# Minibinder variants against a Selenomonas DUF2442 protein

The target is a DUF2442 domain-containing protein from Selenomonas.

Target sequence: MLSIKINKVIPMDDMKLLVFFENGSVKQFDVGALSKDCPEFEVLRDPAIFQCVEVEPGGYGIAWNDELDCSEGELWENSIDISSK

Starting binder sequence: PTPEEEAEMILEAIRKAGKAGVVPELREIFRGVLAVAGKPKSEREYALEELADQAYAALRAHGVPRLFRRKFYELFMRVKAEILAL

In silico complex, binder last:
């Protein structure tokens, strides 16, 4: 099954991301919650690093640097749909 | 350079970056991409997209640096466009 690719990501306050998927879905991802289980993400509490997030070529996930990324599948499965509110 | 030659240059860079383990898988995927030209036209786009998903998943799973993931993806998309135009 093909993964759903990412069009755009917008860093928000409180370590949250607004993620726009190619199928029109809009979801919110909580990086702060992720960092509780994955200590390598704690560096993203620094806004200068957090704000650097970019969509990978072809929409295959997002990355802050060569060390920290998140796949489009993980974002799809672990984000909260915010489409109607 | 030809797409085959360019692919081997990228694979060599991945090997030199310490990620040699993924190289045989990526070579097989690219070989499969080239073989899509032998499929019926109606099947090509889905087959190519499946191969792209497999390649990127492999690149990420082995920790291939983002620069080389980008180069591989860009080559993949150029070859895809050529095959779909046939």
């Amino acid at each position: 099954m093909l993964s759903i690719k990412i069009n755009k990501v917008i860093p928000m306050d409180d370590m949250k991301l607004l993620v726009f998927f190619e199928n029109g879905s809009v979801k919110q991802f909580d990086v702060g919650a992720l960092s509780k289980d994955c200590p390598e993400f704690e560096v993203l509490r620094d806004p200068a690093i957090f704000q650097c997030v970019e969509v990978e070529p072809g929409g295959y996930g997002i990355a802050w640097n060569d060390e920290l990324d998140c796949s489009e599948g993980e974002l799809w499965e672990n984000s909260i749909d915010i489409s109607s509110k | 350079p030809t797409p085959e030659e360019e692919a081997e240059m990228i694979l060599e860079a991945i090997r030199k970056a310490g990620k040699a383990g993924v190289v045989p898988e990526l070579r097989e995927i690219f070989r499969g991409v080239l073989a899509v030209a032998g499929k019926p036209k109606s099947e090509r786009e889905y087959a190519l997209e499946e191969l792209a998903d497999q390649a990127y998943a492999a690149l990420r799973a082995h920790g291939v640096p983002r620069l080389f993931r980008r180069k591989f993806y860009e080559l993949f998309m150029r070859v895809k466009a050529e095959i779909l135009a046939l």

None of these binders was made or tested; all structures and binding effects are predictions.

## 1. Position 53

The first variant puts tyrosine in place of Asp53 on binder helix 3. The aspartate forms a salt bridge with target Lys5, hydrogen-bonds to the target's Tyr60 and Ser3 backbone, and rests against its Leu2.

The modelled interaction gets weaker, so the starting design remains the current lead. The variant cannot be placed reliably on the target. A bulky, neutral ring probably cannot reproduce the polar contacts of a small carboxylate.

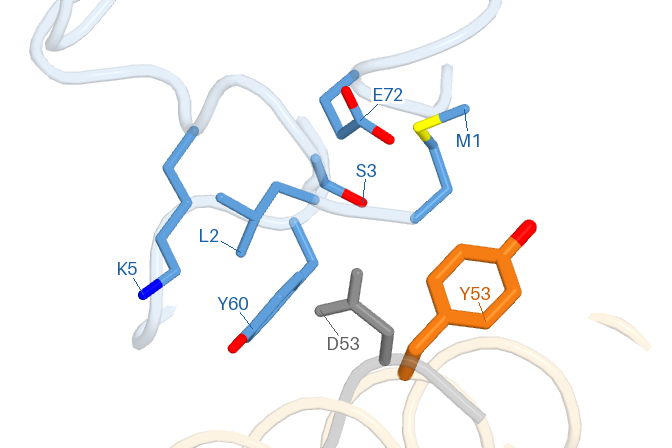
Tyrosine (orange, new) in place of Asp53 (gray, old), with target residues in blue, including Leu2, Ser3, Lys5 and Tyr60. Each close-up shows one of several predicted models, with close polar atoms joined by dashes; a bond that most other predictions lack is treated as absent in the text.

## 2. Positions 50 and 69

This variant has leucine in place of Glu50, which lies against target Leu2, and lysine in place of Arg69, a helix 4 residue that pairs with target Glu56 and Asp69.

It comes out behind in the prediction and is dropped. Its contacts are too uncertain to describe. Lysine may bridge the acidic groups less well than arginine, but either mutation could be responsible.

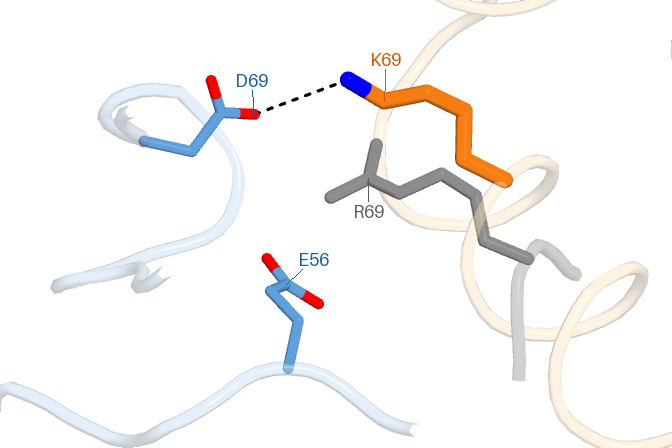
Lysine in place of Arg69, with target Glu56 and Asp69.

## 3. Positions 53 and 66

Asparagine in place of Asp53, the partner of target Lys5, is combined with lysine in place of Arg66. From helix 4, that arginine forms salt bridges with target Glu54 and Glu56 and leans on target Ala63 and Asp66.

The predicted effect is negative, and neither mutation is kept. No dependable binding geometry emerges. Both the lost charge at position 53 and the lost guanidinium group at 66 are plausible causes.

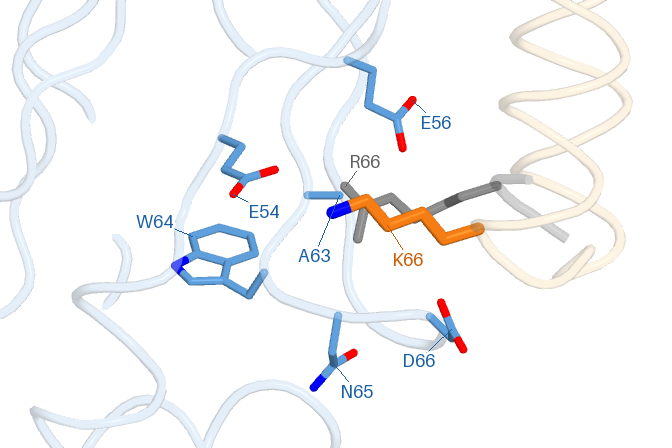
Lysine in place of Arg66, with target Glu54, Glu56, Ala63 and Asp66.

## 4. Position 66

Here lysine in place of Arg66 is the only mutation, altering the side chain that reaches target Glu54 and Glu56.

The swap is expected to reduce affinity, so the current lead stays. Although the lysine's contacts are unresolved, positive charge alone seems insufficient here. Arginine's longer reach and broad, hydrogen-bonding tip probably suit this acidic patch better.

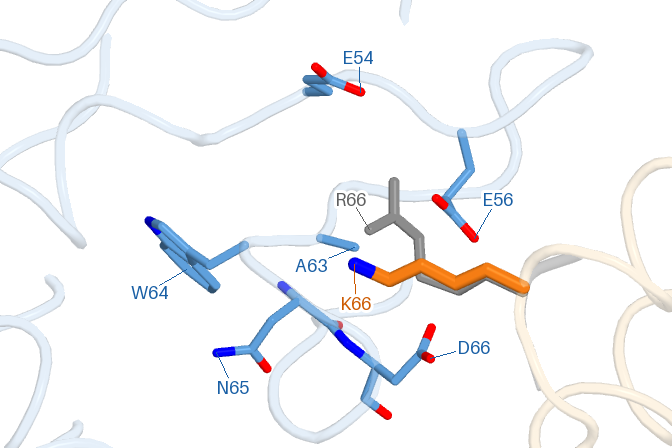
Lysine in place of Arg66, overlaid on the earlier design's pose, with target Glu54, Glu56, Ala63 and Asp66.

## 5. Positions 56 and 67

The binder receives serine in place of Tyr56 on helix 3 and lysine in place of Leu67 on helix 4. The tyrosine hydrogen-bonds to target Glu56 and sits against target Tyr60, while the leucine has no lasting target contact.

The modelled interaction gets much stronger, making this variant the current lead. Ser56 still meets target Tyr60, and Lys67 only grazes target Asp66. Elsewhere, binder Ala52 gains contact with target Tyr60, binder Asp53 adds a hydrogen bond to target Ser3, and binder Glu74 reaches target Pro57, while binder Tyr73 loses target Gly58. The smaller serine may let the helices settle closer, and lysine may suit the acidic surroundings, but their contributions cannot be separated.

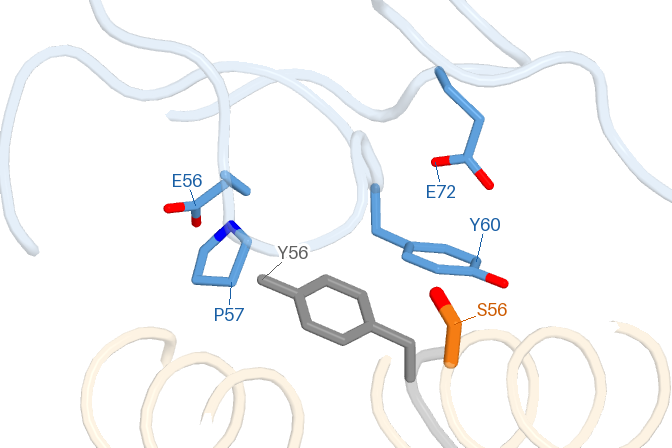
Serine in place of Tyr56, with target Glu56, Pro57, Tyr60 and Glu72.

## 6. Positions 66 and 74

Serine in place of Arg66 comes with isoleucine in place of Glu74. In the current lead, the arginine pairs with target Glu56 and Asp66 and lies along target Ala63 and Asn65. The glutamate touches target Pro57.

This variant falls far behind in the prediction and is set aside. There is no trustworthy model of its interface. Serine is too short to replace the arginine and has no charge, which likely matters, though the isoleucine may add to the loss.

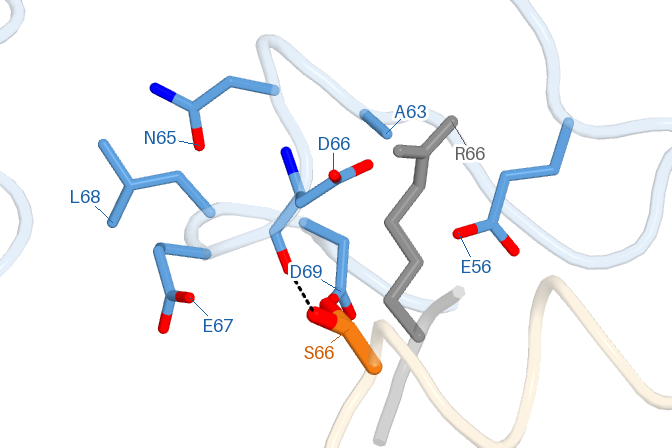
Serine in place of Arg66, with target Glu56, Ala63, Asn65 and Asp66.

## 7. Position 76

The mutation is leucine in place of Phe76, a helix 4 residue that makes no consistent contact with the target.

It is expected to help, and it joins the current lead. Leu76 does not engage the target either, so interface contacts do not explain the gain. An effect on how the binder's own helices fit together is possible.

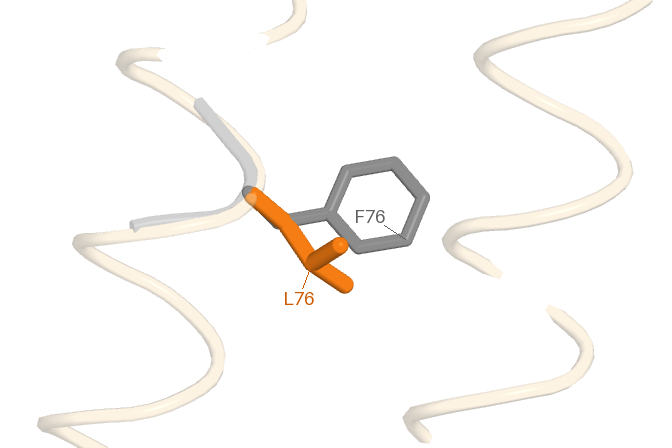
Leucine in place of Phe76, with no target residue near enough to show.

## 8. Position 73

This variant carries lysine in place of Tyr73, whose ring extends from helix 4 onto target Pro57 and Tyr60.

The predicted effect is strongly negative, and the current lead is unchanged. Where the lysine would sit is unclear. Proline and tyrosine rings offer a largely nonpolar surface, probably a poor setting for a charged amine.

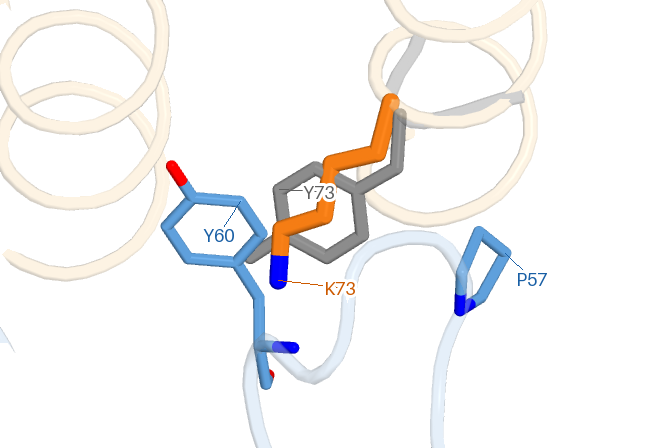
Lysine in place of Tyr73, superimposed on the earlier design's pose, with target Pro57 and Tyr60.

## 9. Positions 49 and 73

Isoleucine in place of Glu49 is paired with methionine in place of Tyr73. The glutamate, on helix 3, touches target Leu2 and forms a salt bridge with target Lys5, but also lies near the like-charged target Glu22. The tyrosine covers target Pro57 and Tyr60.

Together they are expected to enhance affinity greatly, and both enter the current lead. Ile49 rests on target Leu2 and Met73 on target Tyr60, while binder Asp53 gives up its added hydrogen bond to target Ser3. Flexible, nonpolar methionine may fit the aromatic ring better, and isoleucine may relieve charge repulsion. This variant alone cannot distinguish the two.

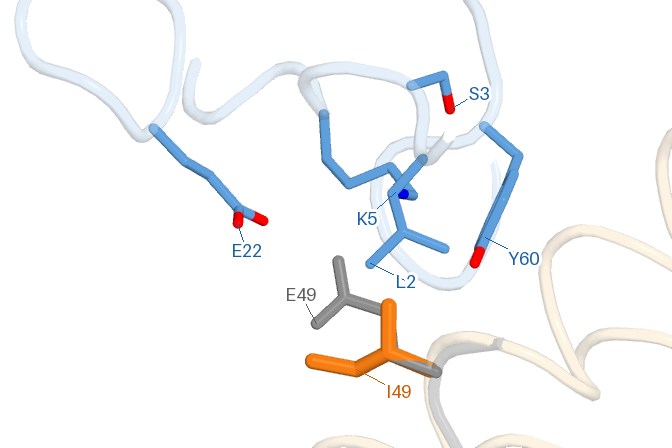
Isoleucine in place of Glu49, with target Leu2, Lys5 and Glu22.

## 10. Positions 52 and 53

Helix 3 takes tryptophan in place of Ala52 and serine in place of Asp53. Both original residues contact target Tyr60, and the aspartate also engages target Leu2, Ser3 and Lys5.

The modelled interaction gets much weaker, so both mutations are discarded. No clear bound arrangement is found. Tryptophan may crowd a space suited to alanine, while serine cannot keep the salt bridge.

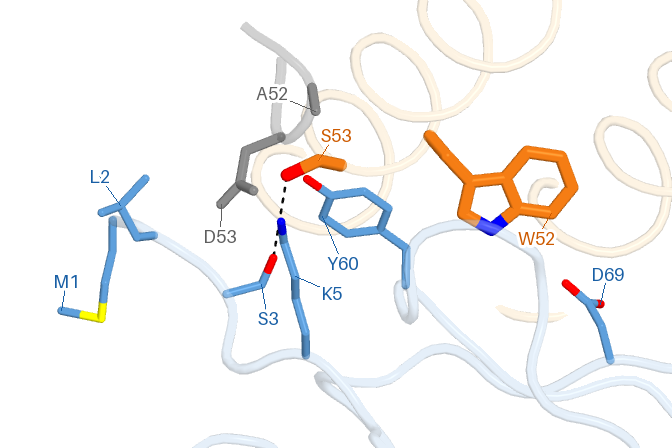
Tryptophan in place of Ala52 and serine in place of Asp53, with target Leu2, Ser3, Lys5 and Tyr60.

## 11. Positions 53 and 66

This variant has isoleucine in place of Asp53 and histidine in place of Arg66. The aspartate makes polar contacts with target Ser3, Lys5 and Tyr60, and the arginine with target Glu56 and Asp66.

The pair is expected to hurt considerably and is not carried forward. The model gives no reliable contacts. Isoleucine has no polar side-chain group, and histidine is shorter than arginine and mostly neutral, so both sets of salt bridges are probably lost.

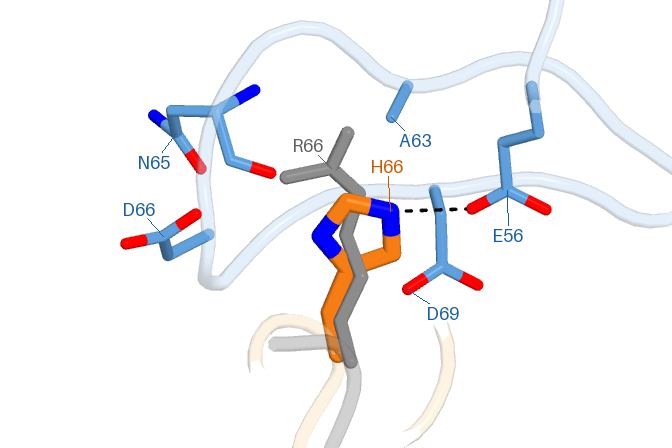
Histidine in place of Arg66, with target Glu56, Ala63, Asn65 and Asp66.

## 12. Positions 49 and 71

Aspartate in place of Ile49 accompanies glutamine in place of Lys71. The isoleucine touches target Leu2, whereas the lysine, on helix 4, has no regular partner on the target.

The prediction is about the same, and the current lead is retained. Asp49 still meets target Leu2, and Gln71 stays out of the interface. Position 49 apparently does not require a hydrophobic side chain.

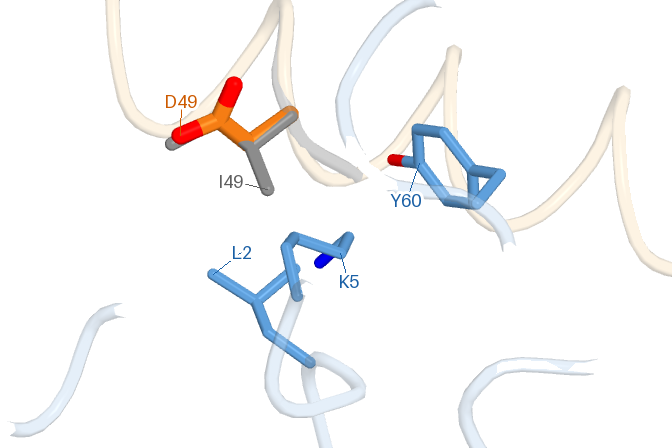
Aspartate in place of Ile49, with target Leu2, Lys5 and Tyr60.

## 13. Positions 13 and 50

The mutations are leucine in place of Ala13, a helix 1 residue outside the interface, and valine in place of Glu50, which lies against target Leu2.

Predicted binding hardly changes, and neither is adopted. Leu13 makes no lasting target contact, and Val50 only brushes target Leu2. This suggests that close packing at position 50 contributes little.

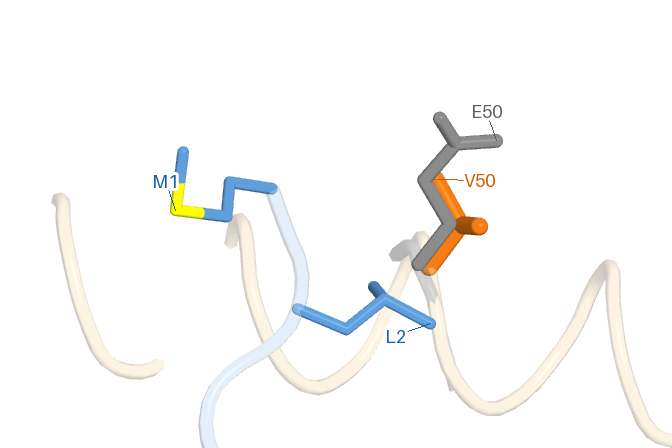
Valine in place of Glu50, with target Met1 and Leu2.

## 14. Positions 60 and 67

Histidine in place of Arg60 is combined with arginine in place of Lys67. From helix 3, Arg60 hydrogen-bonds to the backbone of target Tyr60, pairs with target Asp69 and rests on target Ser71. Lys67 just reaches target Asp66.

In the prediction this variant comes out behind, so the current lead stands. His60 keeps only a glancing contact with target Asp69, while Arg67 is as marginal as the lysine was. The lost polar contacts at position 60 are the likelier cause, though that mutation is not examined alone.

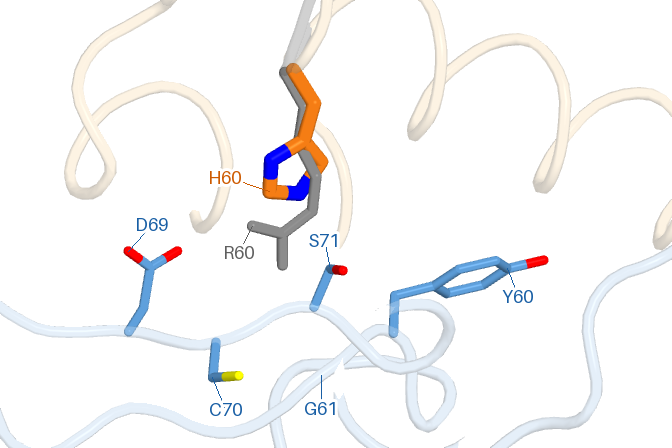
Histidine in place of Arg60, with target Tyr60, Asp69 and Ser71.

## 15. Positions 50 and 77

This variant puts phenylalanine in place of Glu50, beside target Leu2, and leucine in place of Met77, which spans target Pro57 and Gly58 from helix 4.

The predicted effect is neutral, and the mutations are left out. Phe50 touches target Leu2, and Leu77 keeps target Pro57 but loses target Gly58. Both seem tolerated, unless opposing effects cancel.

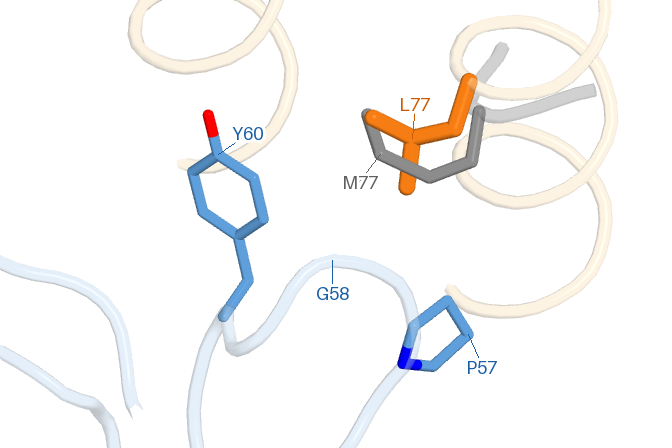
Leucine in place of Met77, with target Pro57, Gly58 and Tyr60.

## 16. Positions 16 and 49

Alanine in place of Lys16, on helix 1 and outside the interface, comes with glutamate in place of Ile49, which returns the starting residue to the spot beside target Leu2.

The modelled interaction is about as strong as before, and the current lead stays. Ala16 has no target partner. Glu49 touches target Leu2 and regains both its salt bridge with target Lys5 and its closeness to target Glu22. Since this reversal appears to cost little, Met73 probably supplies most of the gain in variant 9.

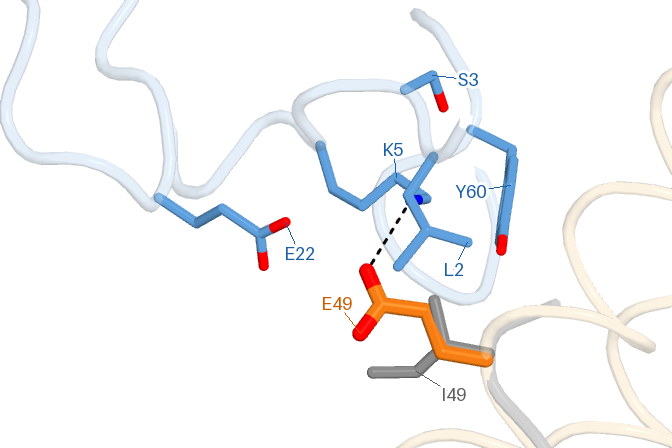
Glutamate in place of Ile49, with target Leu2, Lys5 and Glu22.

## 17. Position 49

Valine in place of Ile49 shortens a side chain that rests on target Leu2.

Expected affinity is essentially unchanged, so isoleucine is kept. Val49 makes the same contact, consistent with a position that accepts varied sizes and charges.

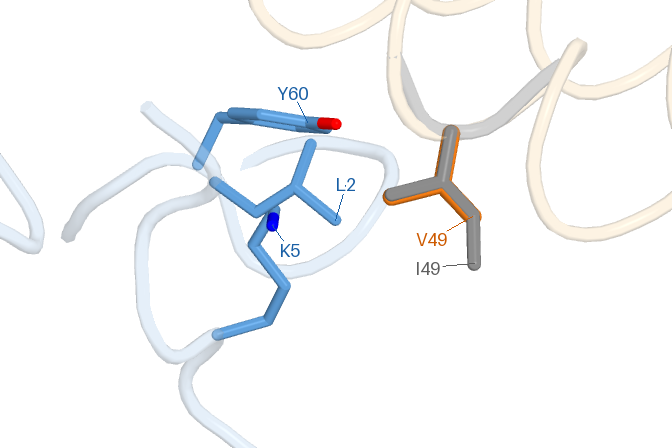
Valine in place of Ile49, with target Leu2, Lys5 and Tyr60.

## What the predictions favor

The best design overall is variant 9, which comes out far ahead of the start in the prediction and has a confidently modelled interface. It differs from the start by Ile49, Ser56, Lys67, Met73 and Leu76.

Final binder sequence: PTPEEEAEMILEAIRKAGKAGVVPELREIFRGVLAVAGKPKSEREYALIELADQASAALRAHGVPRKFRRKFMELLMRVKAEILAL

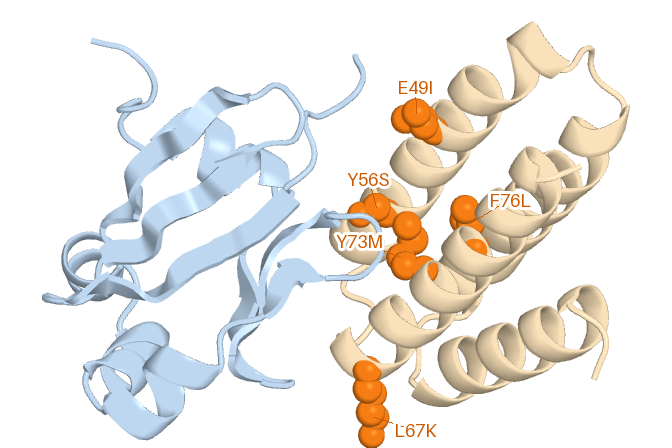
The final complex, with the target in pale blue, the binder in pale orange and side chains that differ from the start as orange spheres.

The predictions favor a binder whose helices 3 and 4 present specific charged groups. Binder position 53 calls for aspartate, which ties together target Ser3, Lys5 and Tyr60. Position 66 calls for arginine facing target Glu56 and Asp66, where even lysine falls short. Binder Arg60 and Arg69, both paired with target Asp69, also look worth keeping, though that evidence comes from double mutations. Binder Arg70 pairs with target Glu56 but is never varied.

Around target Tyr60 and Pro57, the models prefer small binder residues at 52 and 56, methionine at 73 and a nonpolar side chain at 77, with the same caution about paired mutations. Away from the interface, leucine is favored over phenylalanine at 76. Binder positions 49 and 50, beside target Leu2, appear permissive. The changes to avoid are replacing Asp53, shortening the interface arginines, putting a charge such as lysine at 73 and, probably, adding bulk at 52 or 56.